# Design review: a minibinder for a Leifsonia bacteriocin

The target is a lactococcin 972 family bacteriocin from Leifsonia, possibly a single domain of it.

Target sequence: MRIRGRIISTALAAGALTAGALLSAAPASAYVSYPEGGTWDYGNSGRTWSDYHHPSKLHRSTACNSYTCLRSADAARGSWSRASVAWTVTGNTWYYYNY

Starting binder: MSEESFRALKAELTRREREYLGAEGEPPSREFYAEVLRELLEENSAEDVEEFLEYLEEEAAEPEEDEKEHKGSPEARRAAYAFLKSIYRAVRAA

In silico complex, binder last:
Amino acid sequence: MRIRGRIISTALAAGALTAGALLSAAPASAYVSYPEGGTWDYGNSGRTWSDYHHPSKLHRSTACNSYTCLRSADAARGSWSRASVAWTVTGNTWYYYNY
Amino acid sequence: MSEESFRALKAELTRREREYLGAEGEPPSREFYAEVLRELLEENSAEDVEEFLEYLEEEAAEPEEDEKEHKGSPEARRAAYAFLKSIYRAVRAA
Repeated sequence: MRIRGRIISTALAAGALTAGALLSAAPASAYVSYPEGGTWDYGNSGRTWSDYHHPSKLHRSTACNSYTCLRSADAARGSWSRASVAWTVTGNTWYYYNY
Repeated sequence: MSEESFRALKAELTRREREYLGAEGEPPSREFYAEVLRELLEENSAEDVEEFLEYLEEEAAEPEEDEKEHKGSPEARRAAYAFLKSIYRAVRAA
């Protein structure tokens, strides 16, 4: 069986060619944790975001970059609050809040 | 590097990011950060710029103190500064 396929090494090519390329991509990070009994999903992947869900409390979340912060609308228990801003290298900050 | 010098360099990077976002609305590109780093190298020694980048990474490693205010996990903060450091290496290699 010939495998031509699928498996071509990729990484190498990427690293090599720096032909300017790659390079407009900011790094991506995404995390989930469970503070105060809720679920906090936050990170950056092109944008900086902060999403929060709590099953029993009114809540909100906020995402910041070096220019501004965006605070979500208040979210009722059982719903997600969501906030995002453009990613920057400095000033990225994520918040959640239960009332 | 003194804390005052570190804060000044960080504030300049932040100022350039703020100016960019006030005009554009898109995340700053790799080329934007490369230009900032070239300008820093025109105004500062390479040793100082390198020390600044190291201080940023050390700052990213500091533990969270406030349970409701997060500067992101240390991993997320380190990724942002590693991105900047990779651009610096490319600038110096050119």

The structures here are models, so every effect on binding is a prediction rather than a measurement.

## The first loop and the helices

The first mutant has glutamine in place of the binder's Glu26, a loop residue that grazes target Ala86. Computed binding is essentially unaltered. Gln26 holds no steady contact, and binder Glu17 and Arg18 lose some contact with target Ser66 and Tyr67. The charge at this position seems to matter little, and the starting design remains the reference.

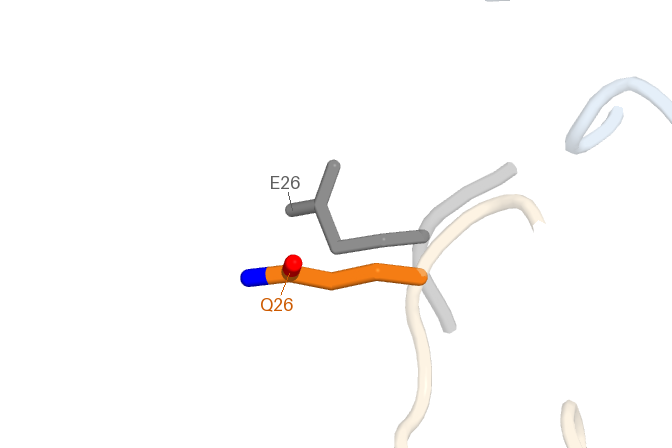
Glutamine in place of binder Glu26, with the old side chain gray and the new one orange; target residues, blue in these close-ups, are too distant to appear. In every panel, a dashed line is a polar contact in that particular model; the description keeps to bonds found in a majority of the models.

Next come isoleucine in place of Leu13, which rests on target Thr90 from helix 1, and tyrosine in place of Lys71, a loop residue that brushes target Asn92 and Trp94. I'd call the pair neutral for predicted binding. The pose shifts, Ile13 still meets Thr90, and Tyr71 lies against target Thr93 and Tyr95. The added packing brings no net benefit, so neither is kept.

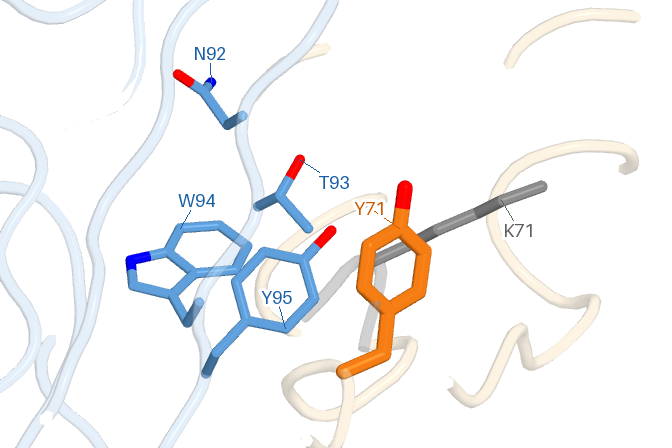
Tyrosine in place of binder Lys71, near target Asn92, Thr93, Trp94 and Tyr95.

Another mutant puts tryptophan in place of Pro27, a loop residue against target Ala86, and phenylalanine in place of Glu75, which meets target Tyr31 from helix 4. With these installed, the design is expected to be an inferior binder. The model cannot place it reliably. Losing proline's stiffness or crowding either site could be responsible, and both replacements are dropped.

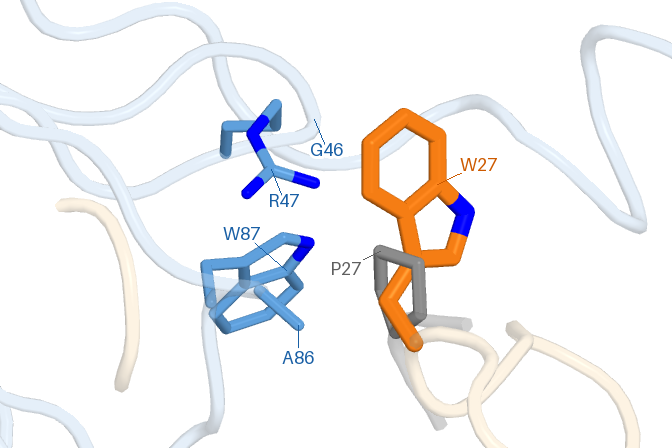
Tryptophan in place of binder Pro27, near target Gly46, Arg47, Ala86 and Trp87.

Arginine in place of Tyr33 comes with glutamine in place of Ala76. From helix 2, Tyr33 covers target Val89 and hydrogen-bonds to its backbone; from helix 4, Ala76 touches target Tyr31 and bonds to it through the main chain. Upon these replacements, the complex is predicted to form far less readily. No dependable pose emerges, and the reference stands. Putting a charge against a hydrophobic valine is a plausible cost, though neither change is tested alone.

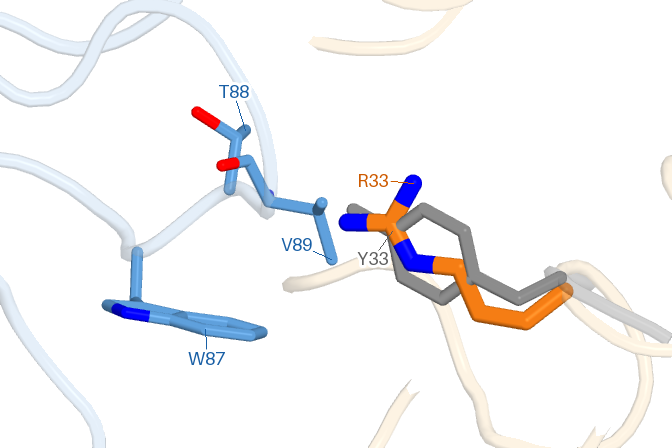
Arginine in place of binder Tyr33, near target Trp87, Thr88 and Val89.

Asparagine goes in place of Ser73, a loop residue lying against target Tyr31. The predicted consequence for complex formation is no real difference. Asn73 only skims target Tyr42, while binder Lys71 picks up target Tyr95 and helix 1 gives up some contact with target Ser66 and Tyr67. These changes may offset one another, and serine stays.

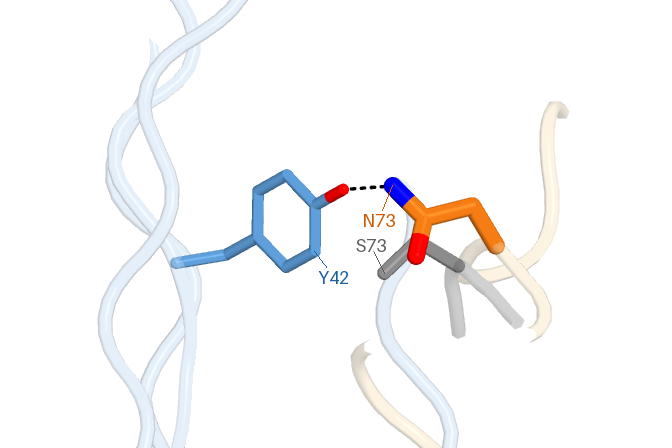
Asparagine in place of binder Ser73, beside target Tyr42.

The next mutant has leucine in place of Arg18 and phenylalanine in place of Ala80. Arg18, in helix 1, lies along target Ser66 and Tyr67 and hydrogen-bonds to their backbone; Ala80, in helix 4, lightly touches target Pro27, Trp87 and Val89. If you make both replacements, predicted binding goes down sharply. The placement becomes uncertain, and the pair is discarded. Leucine cannot supply arginine's side-chain hydrogen bonds, and phenylalanine may overfill the space around Ala80.

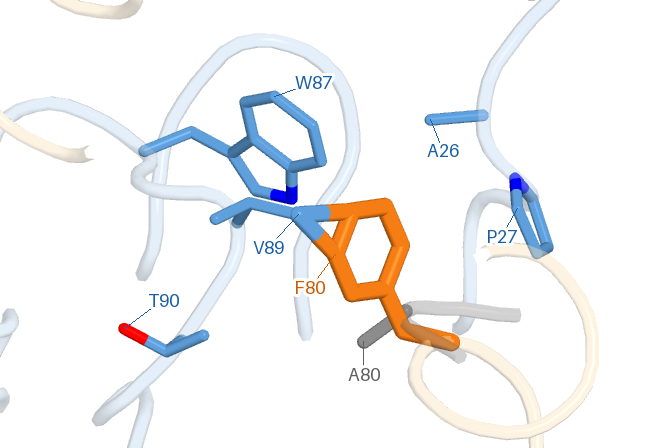
Phenylalanine in place of binder Ala80, among target Ala26, Pro27, Trp87, Val89 and Thr90.

Tyrosine in place of Arg18 is then paired with tyrosine in place of Ala76, changing the residues that face target Ser66 and Tyr67 at one site and Tyr31 at the other. Computed binding is weaker. With no trustworthy pose the cause stays open, and the reference is unchanged. Both mutants lacking Arg18 fare poorly, which suggests that its hydrogen bonds matter, but each carries a second change.

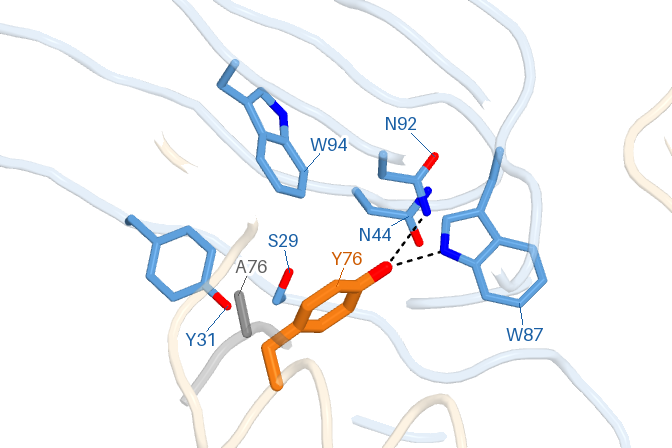
Tyrosine in place of binder Ala76, with target Tyr31, Trp87 and Trp94 among its neighbors.

Serine goes in place of Leu21, which sits on target Tyr67 and Thr88 from helix 1, together with proline in place of Ala79, which grazes target Pro27 from helix 4. I'd call this pair a predicted winner, and it becomes the reference. In a shifted pose, Ser21 keeps Tyr67 and Pro79 packs against the target's Pro27. The binder's Glu17, Gly25 and Pro27 gain target Tyr67, Arg47 and Trp87 respectively, while Leu13 and Thr14 leave target Thr90. The smaller serine may let the binder reseat, or the proline ring may add useful nonpolar contact; the credit cannot be divided.

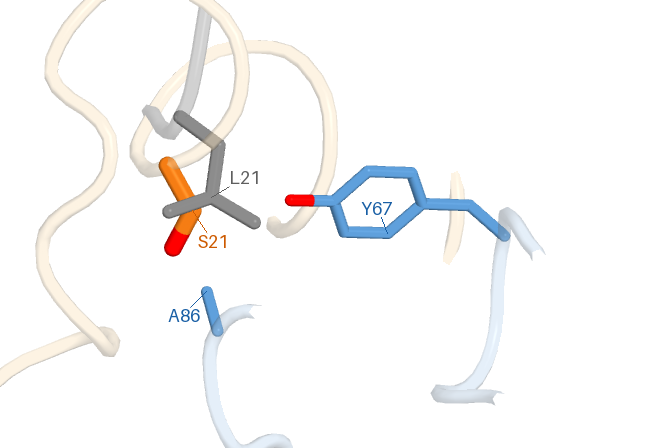
Serine in place of binder Leu21, near target Tyr67 and Ala86.

## The loop glycines and helix 2

On this new reference, phenylalanine in place of Glu31 accompanies histidine in place of Gly72. Glu31, in helix 2, has no lasting target contact, whereas Gly72 pairs backbone to backbone with target Trp94. With both installed, the design is expected to be a far inferior binder. It finds no convincing pose and is set aside. A side chain at position 72 may obstruct the close approach that backbone pairing needs.

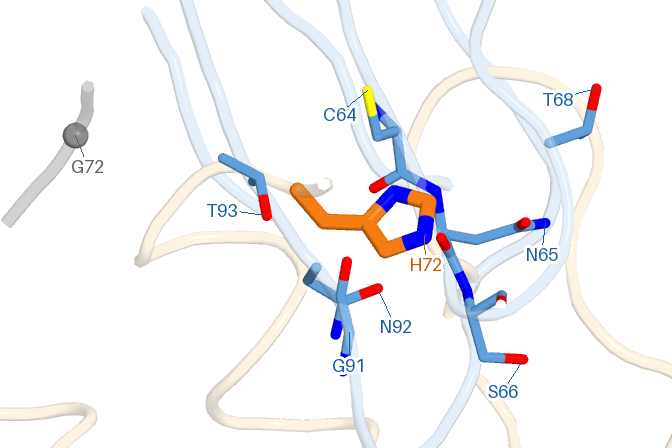
Histidine in place of binder Gly72, near target residues including Asn65, Ser66, Asn92 and Thr93.

Phenylalanine in place of Gly22, whose backbone hydrogen-bonds to target Tyr67, comes with isoleucine in place of Glu43, a helix 2 residue with no steady target contact. Upon these replacements, the modelled complex forms much less readily. Its arrangement is unresolved, and neither is kept. Glycine allows backbone angles that phenylalanine resists, so the turn after helix 1 may be distorted, though the isoleucine could also contribute.

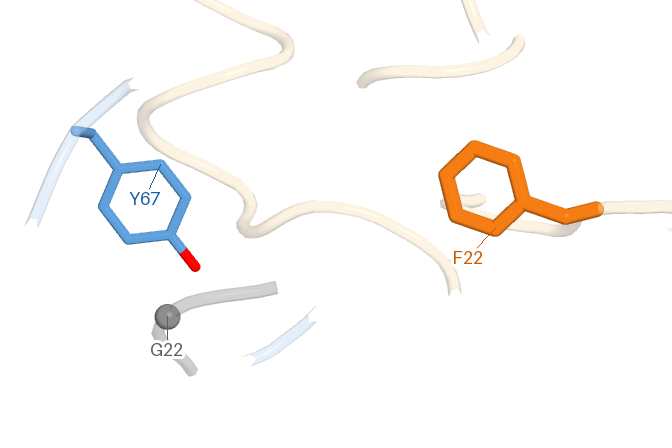
Phenylalanine in place of binder Gly22, beside target Tyr67.

## Helix 4 and the sites around it

Tryptophan goes in place of Phe83, which packs from helix 4 against target Ala26, Pro27 and Trp87. The predicted consequence for complex formation is a gain, and this mutant becomes the reference. Trp83 keeps the same partners as the pose shifts, and binder Glu69 gains target Tyr95. The broader indole ring probably covers this nonpolar patch more fully.

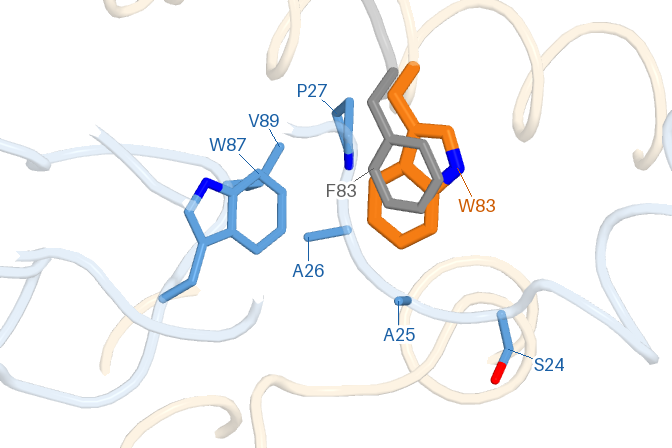
Tryptophan in place of binder Phe83, with target Ala25, Ala26, Pro27 and Trp87 among its neighbors.

Aspartate is tried in place of Glu31, which has no persistent partner on the target. If you make this replacement, predicted binding stays put. Asp31 is equally unengaged, as expected for a shorter acid outside the interface, and glutamate is retained.

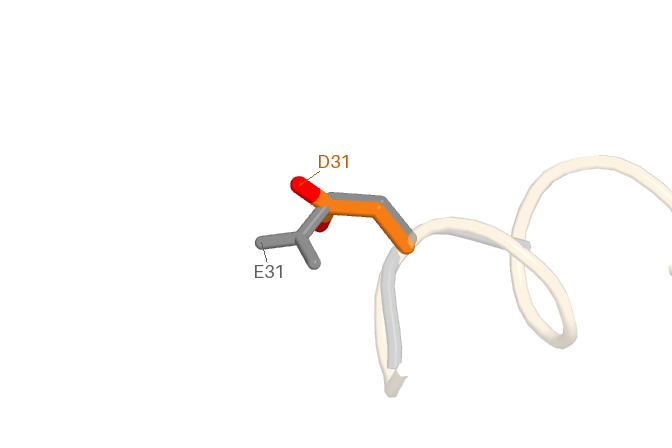
Aspartate in place of binder Glu31, with no target residue near enough to draw.

## The long loop and the start of helix 4

The next mutant has threonine in place of His70, a loop residue resting on target Trp40. Computed binding is about the same. Thr70 makes only glancing contact with target Trp40, Trp94, Tyr95 and Tyr96. The histidine ring appears dispensable in this pose, but with nothing gained it stays.

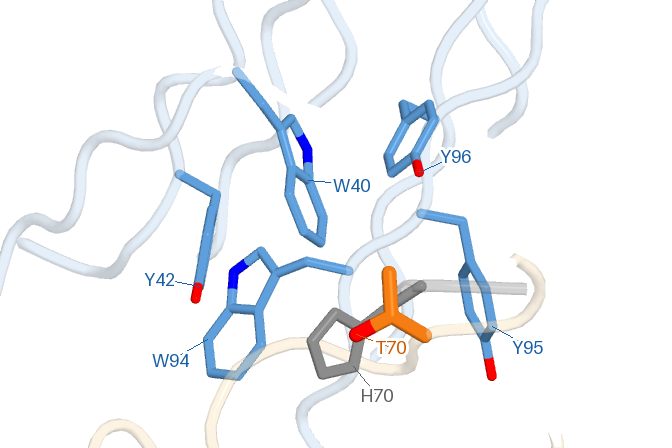
Threonine in place of binder His70, near target Trp40, Tyr42, Trp94, Tyr95 and Tyr96.

Alanine goes in place of Lys68, which lies against target Tyr97 from the same loop. I'd call this neutral for predicted binding. The pose moves and Ala68 scarcely reaches Tyr97, suggesting that the lysine contact is worth little. The reference holds.

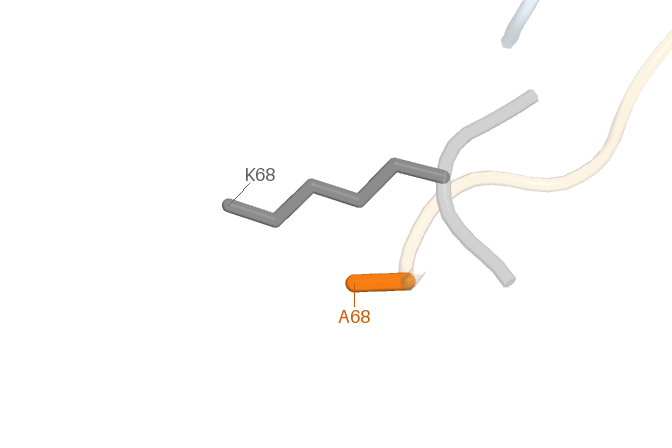
Alanine in place of binder Lys68, with no target residue within drawing range.

Arginine is tried in place of Ala76, which now touches target Tyr31 and Trp94. With it installed, the design is predicted to be a far superior binder, and it becomes the reference. Arg76 keeps both contacts and adds a hydrogen bond to target Tyr42. Binder Arg77 trades its packing on Trp94 for hydrogen bonds to target Thr93 and the Asn92 backbone. Arginine probably suits this aromatic cluster because its long chain can lie along the rings while its charged tip reaches a polar partner. Glutamine and tyrosine here came with other changes on an earlier reference, so their results do not show that the site needs a small residue.

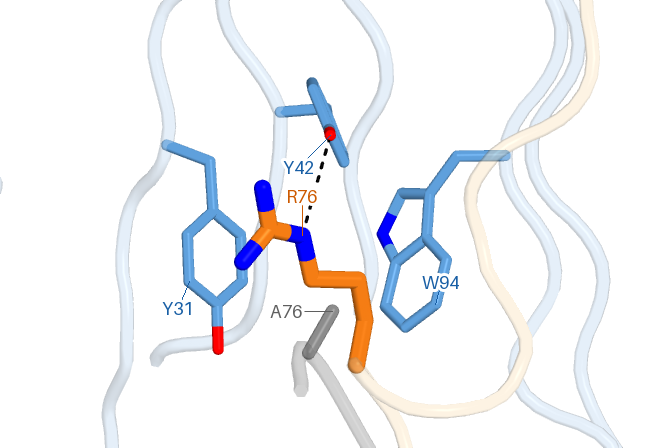
Arginine in place of binder Ala76, among target Tyr31, Tyr42 and Trp94.

Aspartate goes in place of Lys71, which now lies across target Thr93 and Tyr95. Upon this replacement, the complex is predicted to form less readily, so lysine stays. Asp71 has no steady contact, and in the shifted pose binder His70 loses its hold on target Glu36 and Tyr96, including the backbone pairing with the latter. Binder Glu67 gains a salt bridge to target Arg60 and a hydrogen bond to Thr62, and binder Pro63 meets Tyr95, but these apparently do not compensate. Since tyrosine is tolerated here in an earlier paired mutant, a side chain long enough to pack may matter more than positive charge.

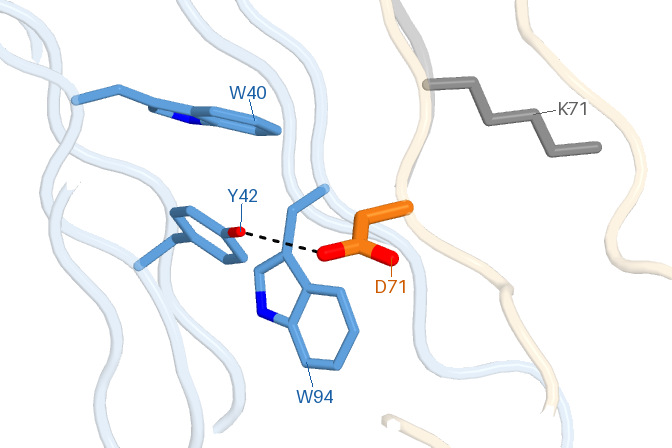
Aspartate in place of binder Lys71, with target Trp40, Tyr42 and Trp94 nearby.

## The whole interface

The best design carries Ser21, Arg76, Pro79 and Trp83. Its predicted binding is far better than the starting design's, and its interface is modelled with confidence.

Final binder: MSEESFRALKAELTRREREYSGAEGEPPSREFYAEVLRELLEENSAEDVEEFLEYLEEEAAEPEEDEKEHKGSPERRRPAYAWLKSIYRAVRAA

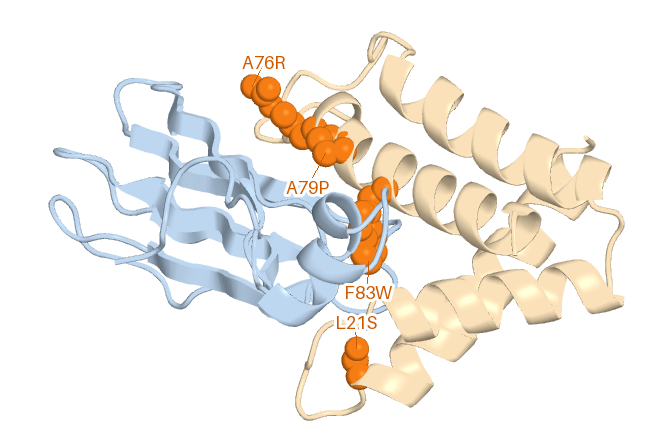
The final complex, with the target pale blue, the binder pale orange and the side chains that differ from the start as orange spheres.

The predictions favor a binder that engages two patches through helix 4. The target's Tyr31, Tyr42 and Trp94 suit arginine at binder position 76, with Arg77 bonding to target Asn92 and Thr93 alongside. Target Ala25, Ala26, Pro27 and Trp87 suit tryptophan at 83, which in the final model also hydrogen-bonds to the backbone of target Leu23 and Ala25. Proline at 79 is favored together with serine at 21.

Around these, the models support keeping binder Tyr33, Ala80 and Leu84 on target Val89, and Glu17 and Arg18 by target Tyr67. The long loop pairs its backbone with target Trp94 and Tyr96, and seems to need a side chain at 71 that can pack, rather than a short acid. The modest replacements at binder positions 26, 31, 68, 70 and 73 make little predicted difference. On the less certain evidence of paired mutants, the predictions favor avoiding bulky rings at binder Gly22, Pro27, Gly72 and Ala80, and leaving Arg18 and Tyr33 in place.